The target is proteasome subunit beta from green plants (Viridiplantae).

Target sequence: MTKQHANWSPYDNNGGTCVAIAGSDYCVIAADTRMSTGYSILTRDYSKIHKLADKAVLSSSGFQADVKALQKVLTSRHLVYQHQHNKHMSCPAMAQLLSNTLYFKRFFPYYAFNVLGGLDENAQEPSPLLLPAQDAITPLSEPEAVDLVKTVFASATERDIYTGDKLEIMILKADGIKTEVMDLRKD

Starting minibinder: GRRLVRIAGRTYTAEPIPDAPLMVRIRATRDEALALRRAHRDGDIPFLMAAPSRRGGFIAYVIPLPQ

All structures and binding effects here come from computation, and none has been measured.

Trial 1 makes P52->V in binder strand 4, where the proline rests against target G23, S24 and P139. Predicted binding is worse than that of the starting design, which remains the current lead. The valine touches target I137 instead, while binder R27 loses its salt bridge to target E125 and binder L34 leaves I137. The proline ring may set a backbone shape that suits this site.

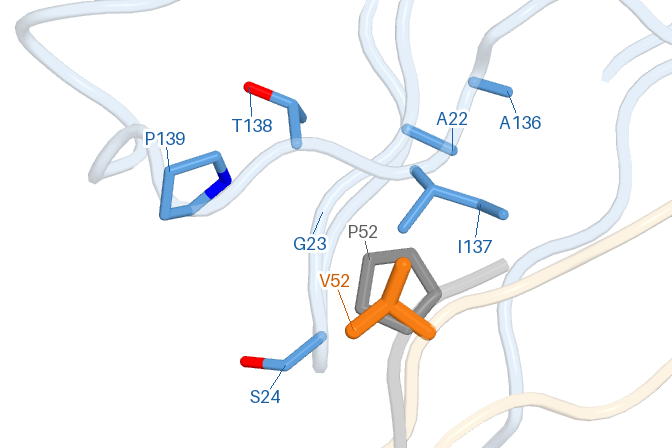
P52->V near target G23, S24, I137 and P139, with the old side chain gray, the new one orange and target residues blue. Dashes in these pictures mark polar contacts in a single prediction; a bond that most other predictions lack is treated as absent in the text.

Trial 2 combines R25->I, S53->Y and F58->L. Binder R25 pairs with target D120 and touches A123, S53 hydrogen-bonds to target E125, and F58 lies against target I137. According to the prediction, the variant binds far worse than the current lead. It has no reliable placement on the target. Removing two polar partners of acidic residues is a plausible cause, but the mutations cannot be separated.

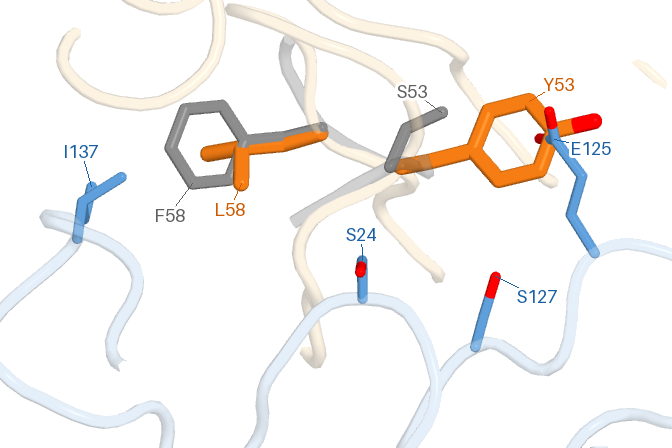
S53->Y and F58->L, overlaid on the earlier pose, with target S24, E125, S127 and I137.

Trial 3 makes L34->P in helix 1, A51->Y in strand 4 and I59->V in strand 5. The original residues touch target I137, P128 and S127, respectively. Against the current lead, the variant ranks far lower for computed binding. Its docking is too uncertain to read contacts from. Proline could disrupt the helix, and tyrosine may be too bulky for the alanine's place.

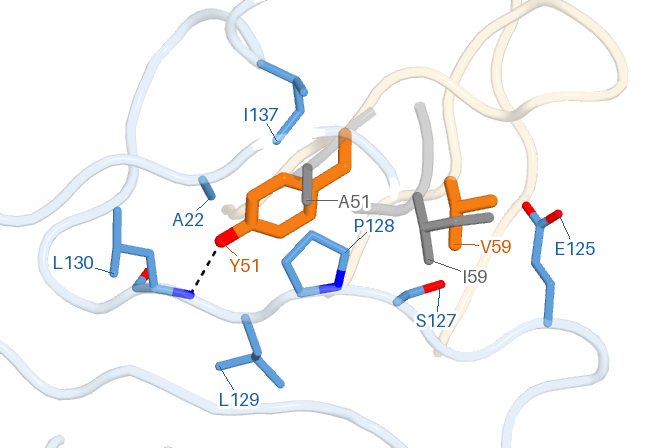
A51->Y and I59->V beside target E125 and S127 through L130.

Trial 4 tests P46->R in strand 4, where the proline has no persistent contact with the target. The variant is expected to bind more strongly and becomes the current lead. The arginine hydrogen-bonds to S99 and N100 on a target helix. Its length and hydrogen-bond donors probably let it engage polar groups that proline cannot.

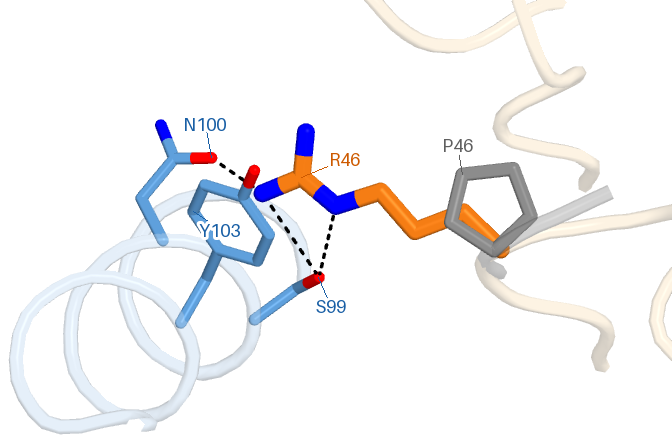
P46->R with target S99, N100 and Y103.

Trial 5 combines L22->N, I59->V and I63->T. Binder L22, in a loop, and I63, in strand 5, both lean on target Q96, with L22 adding a backbone hydrogen bond. Binder I59 only grazes target E125 and S127. Modelled binding is weaker than that of the current lead. N22 keeps both interactions with Q96, but T63 loses its contact, and binder M49, A51 and Y61 lose packing against target L131, P128 and D120. The smaller side chains on strand 5 may support the binding face less well.

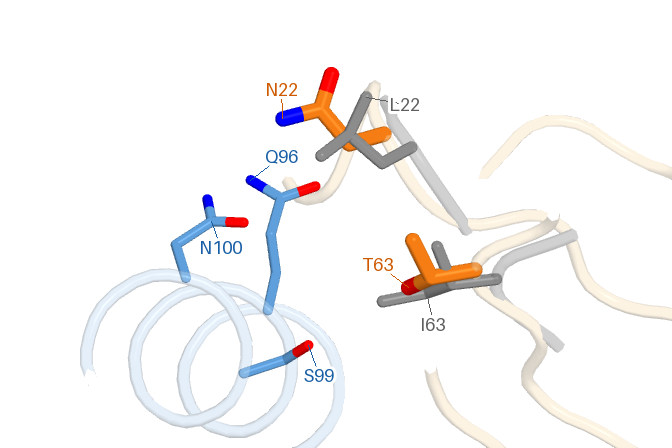
L22->N and I63->T near target Q96, S99 and N100.

Trial 6 makes R25->H, P52->V and I59->H. Binder R25 supplies the salt bridge to target D120, P52 sits against target G23, S24 and P139, and I59 skims target E125 and S127. The prediction has this variant binding far worse than the current lead. No dependable bound arrangement emerges. P52->V is already unfavorable alone, and histidine, shorter than arginine and mostly neutral, is probably a poor partner for D120.

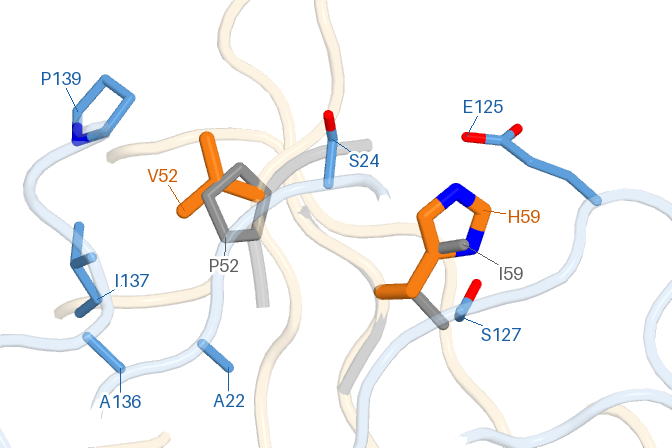
P52->V and I59->H, superimposed on the earlier pose, with target S24, E125, S127, I137 and P139.

Trial 7 joins D42->R to I59->V and I63->T. Binder D42, in helix 1, has no lasting target contact, I59 brushes target E125 and S127, and I63 meets target Q96. The computed consequence for complex formation is a loss relative to the current lead. R42 stays off the target, V59 settles against S127, and binder R41 gains a salt bridge to target D135, but T63 again loses Q96. The overlap with trial 5 casts suspicion on the strand 5 pair without isolating either mutation.

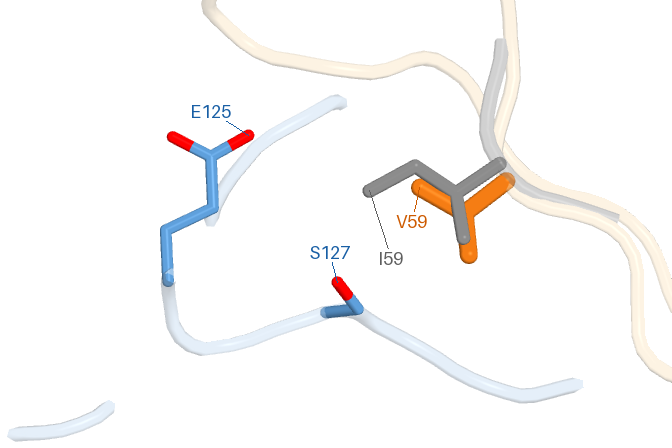
I59->V with target E125 and S127.

Trial 8 combines I17->L, L48->Y and I59->V. Binder I17 rests on target P92, while L48 lightly touches target L131 and I59 skims target E125 and S127. The variant ranks below the current lead for predicted binding. Y48 reaches target A133, but L17 hardly meets P92, and binder Y61 loses its packing there too. Looser hydrophobic cover over P92 may outweigh the new contact, though I59->V could also contribute.

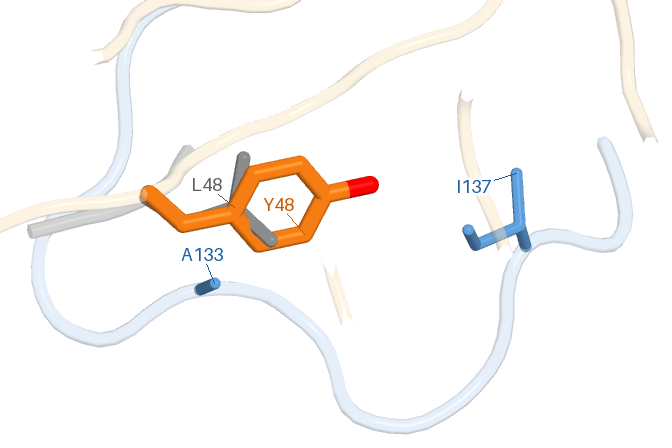
L48->Y near target A133 and I137.

Trial 9 tests A50->L in strand 4, where the alanine just reaches target L130. Binding is expected to be about on par with the current lead, and the mutation is not kept. The leucine grazes target L130, A133, Q134 and I137, while binder R37 trades its salt bridge with target D135 for a hydrogen bond to that residue's backbone. There seems to be room for leucine, but little close packing to reward it.

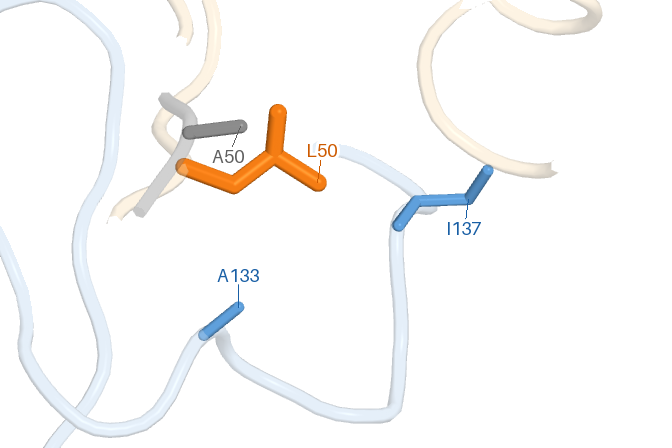
A50->L with target A133 and I137.

Trial 10 makes P21->N, L48->R and M49->Y. Binder P21 and L48 make glancing contact with target Q96 and L131, respectively, whereas M49 lies across target strand residues L129, L130 and L131. Predicted binding is far worse than that of the current lead. The variant cannot be placed with confidence. A rigid tyrosine may fit these leucines less well than flexible methionine, and a charge beside them could add to the cost.

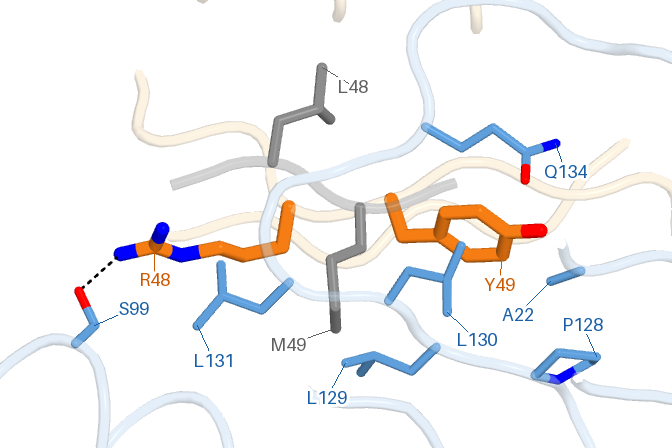
M49->Y and L48->R near target S99, P128 through L131, and Q134.

Trial 11 combines R37->K, L48->M and A50->L. Binder R37 forms a salt bridge with target D135, while L48 and A50 brush target L131 and L130. According to the prediction, the variant binds better, so it becomes the current lead. The new contacts are all faint: K37 with target D135, M48 with target L130 and L131, and L50 with target P128 through L130 and I137. They do not readily explain the gain. Since A50->L alone makes little difference, the other mutations or the combination presumably matter.

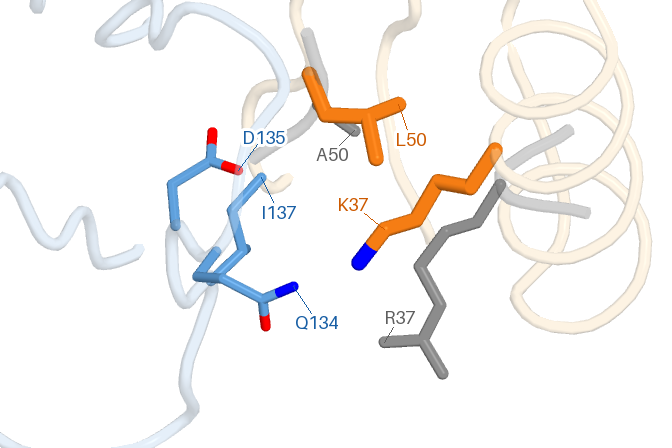
R37->K and A50->L with target Q134, D135 and I137.

Trial 12 makes L34->E, F47->L and L50->Q. Binder L34 now has no stable target contact, F47 nestles among target A95, S99 and L131, and L50 skims the target strand and I137. The modelled effect on complex formation is a large loss against the current lead. L47 no longer holds onto the target, and E34 and Q50 only graze target A136 and Q134, although binder R54 gains a salt bridge to target D25. Losing the aromatic ring between the target's helix and strand is a likely cause, possibly compounded by a polar residue at position 50.

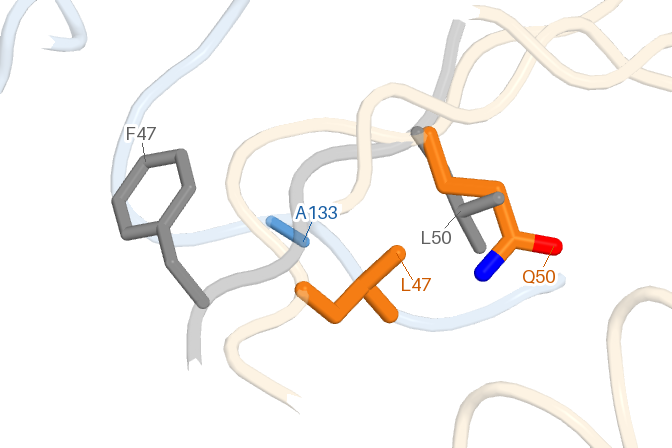
F47->L and L50->Q near target A133, with the earlier binder overlaid on the new pose.

Trial 13 combines L4->P in strand 1 with L34->R and D42->R in helix 1. None of the original residues touches the target consistently. The variant ranks higher for predicted binding and takes over as the current lead. The new residues also stay off the target, but binder L50 gains a backbone-to-backbone hydrogen bond with target L130, and binder A51 meets target L129. Binder M23 loses its backbone hydrogen bond to target Q96. The benefit may be indirect, through closer pairing of the two strands, and no single mutation can take the credit.

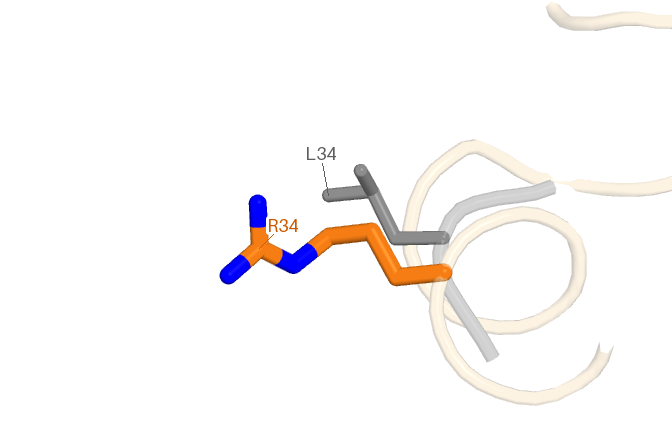
L34->R, with no target residue near enough to be drawn.

Trial 14 makes M23->L, P52->I and S53->Y. Binder M23 covers target P92, A95 and Q96. Binder P52 touches target S24 and I137 and makes a backbone hydrogen bond to S127, while S53 hydrogen-bonds to target E125. Much weaker binding is expected than for the current lead. L23 and I52 both find contacts, but Y53 only brushes target E125 and S127. The two strand contacts gained in trial 13 disappear, as does the packing of binder I63 on Q96. Added bulk at positions 52 and 53 may pry the strands apart.

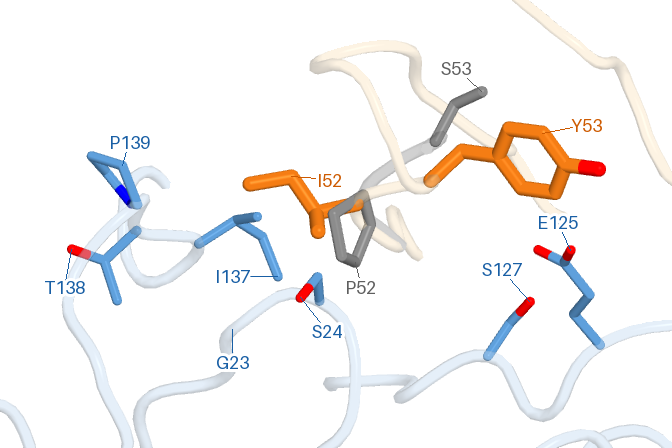
P52->I and S53->Y among target G23, S24, E125, S127 and I137 through P139.

Trial 15 tests R55->H in a binder loop, where the arginine lightly touches target Q124 and E125. Computed binding is worse than that of the current lead. H55 keeps only a faint contact with E125, and binder R54 gains a salt bridge to it. These contacts leave the result unexplained, though removing a positive charge near an acidic target loop may be costly.

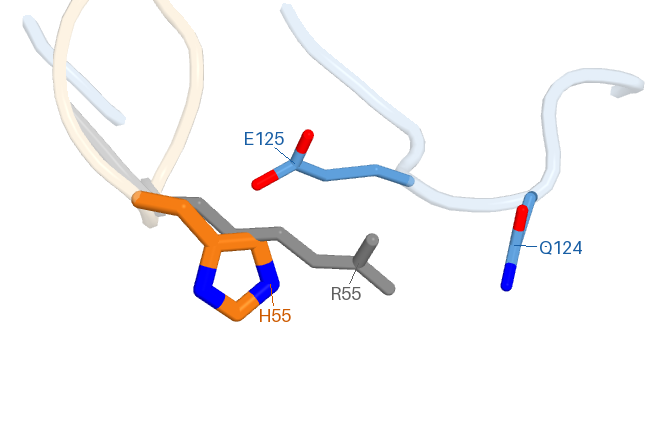
R55->H with target Q124 and E125.

The best design overall comes from trial 13 and carries L4->P, L34->R, R37->K, D42->R, P46->R, L48->M and A50->L. It is predicted to bind far better than the starting design, and its interface is modelled with confidence.

Final sequence: GRRPVRIAGRTYTAEPIPDAPLMVRIRATRDEARALKRAHRRGDIRFMMLAPSRRGGFIAYVIPLPQ

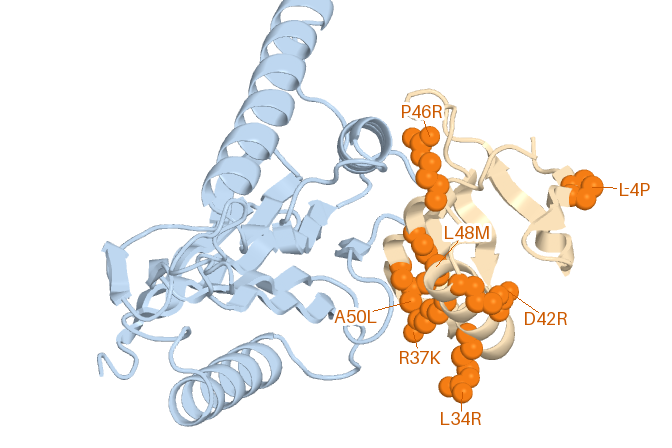
The whole final complex, with the target pale blue, the binder pale orange and side chains that differ from the start as orange spheres.

The predictions favor a binder whose strand 4 pairs with the target strand at P128 through L131, including a backbone hydrogen bond from binder position 50 to target L130. In the best design, aromatic F47 spans target A95, S99 and L131, flexible M49 covers the target leucines, and compact A51, P52 and S53 follow. Binder I17, M23, Y61 and I63 add hydrophobic packing around target P92 and Q96.

Around this core, the predictions favor long, basic side chains: binder R25 for target D120, R27 and R55 near target E125, and R46 for target S99 and N100. Single mutations support arginine at 46 and 55 and proline at 52, while the other preferences are inferred from contacts and grouped mutations. The changes to avoid appear to be extra bulk at binder positions 51 to 53, tyrosine at 49, loss of the ring at 47 or the charge at 25, and shortening I59 and I63 together. Positions off the interface also deserve attention, since changing them can improve predicted binding.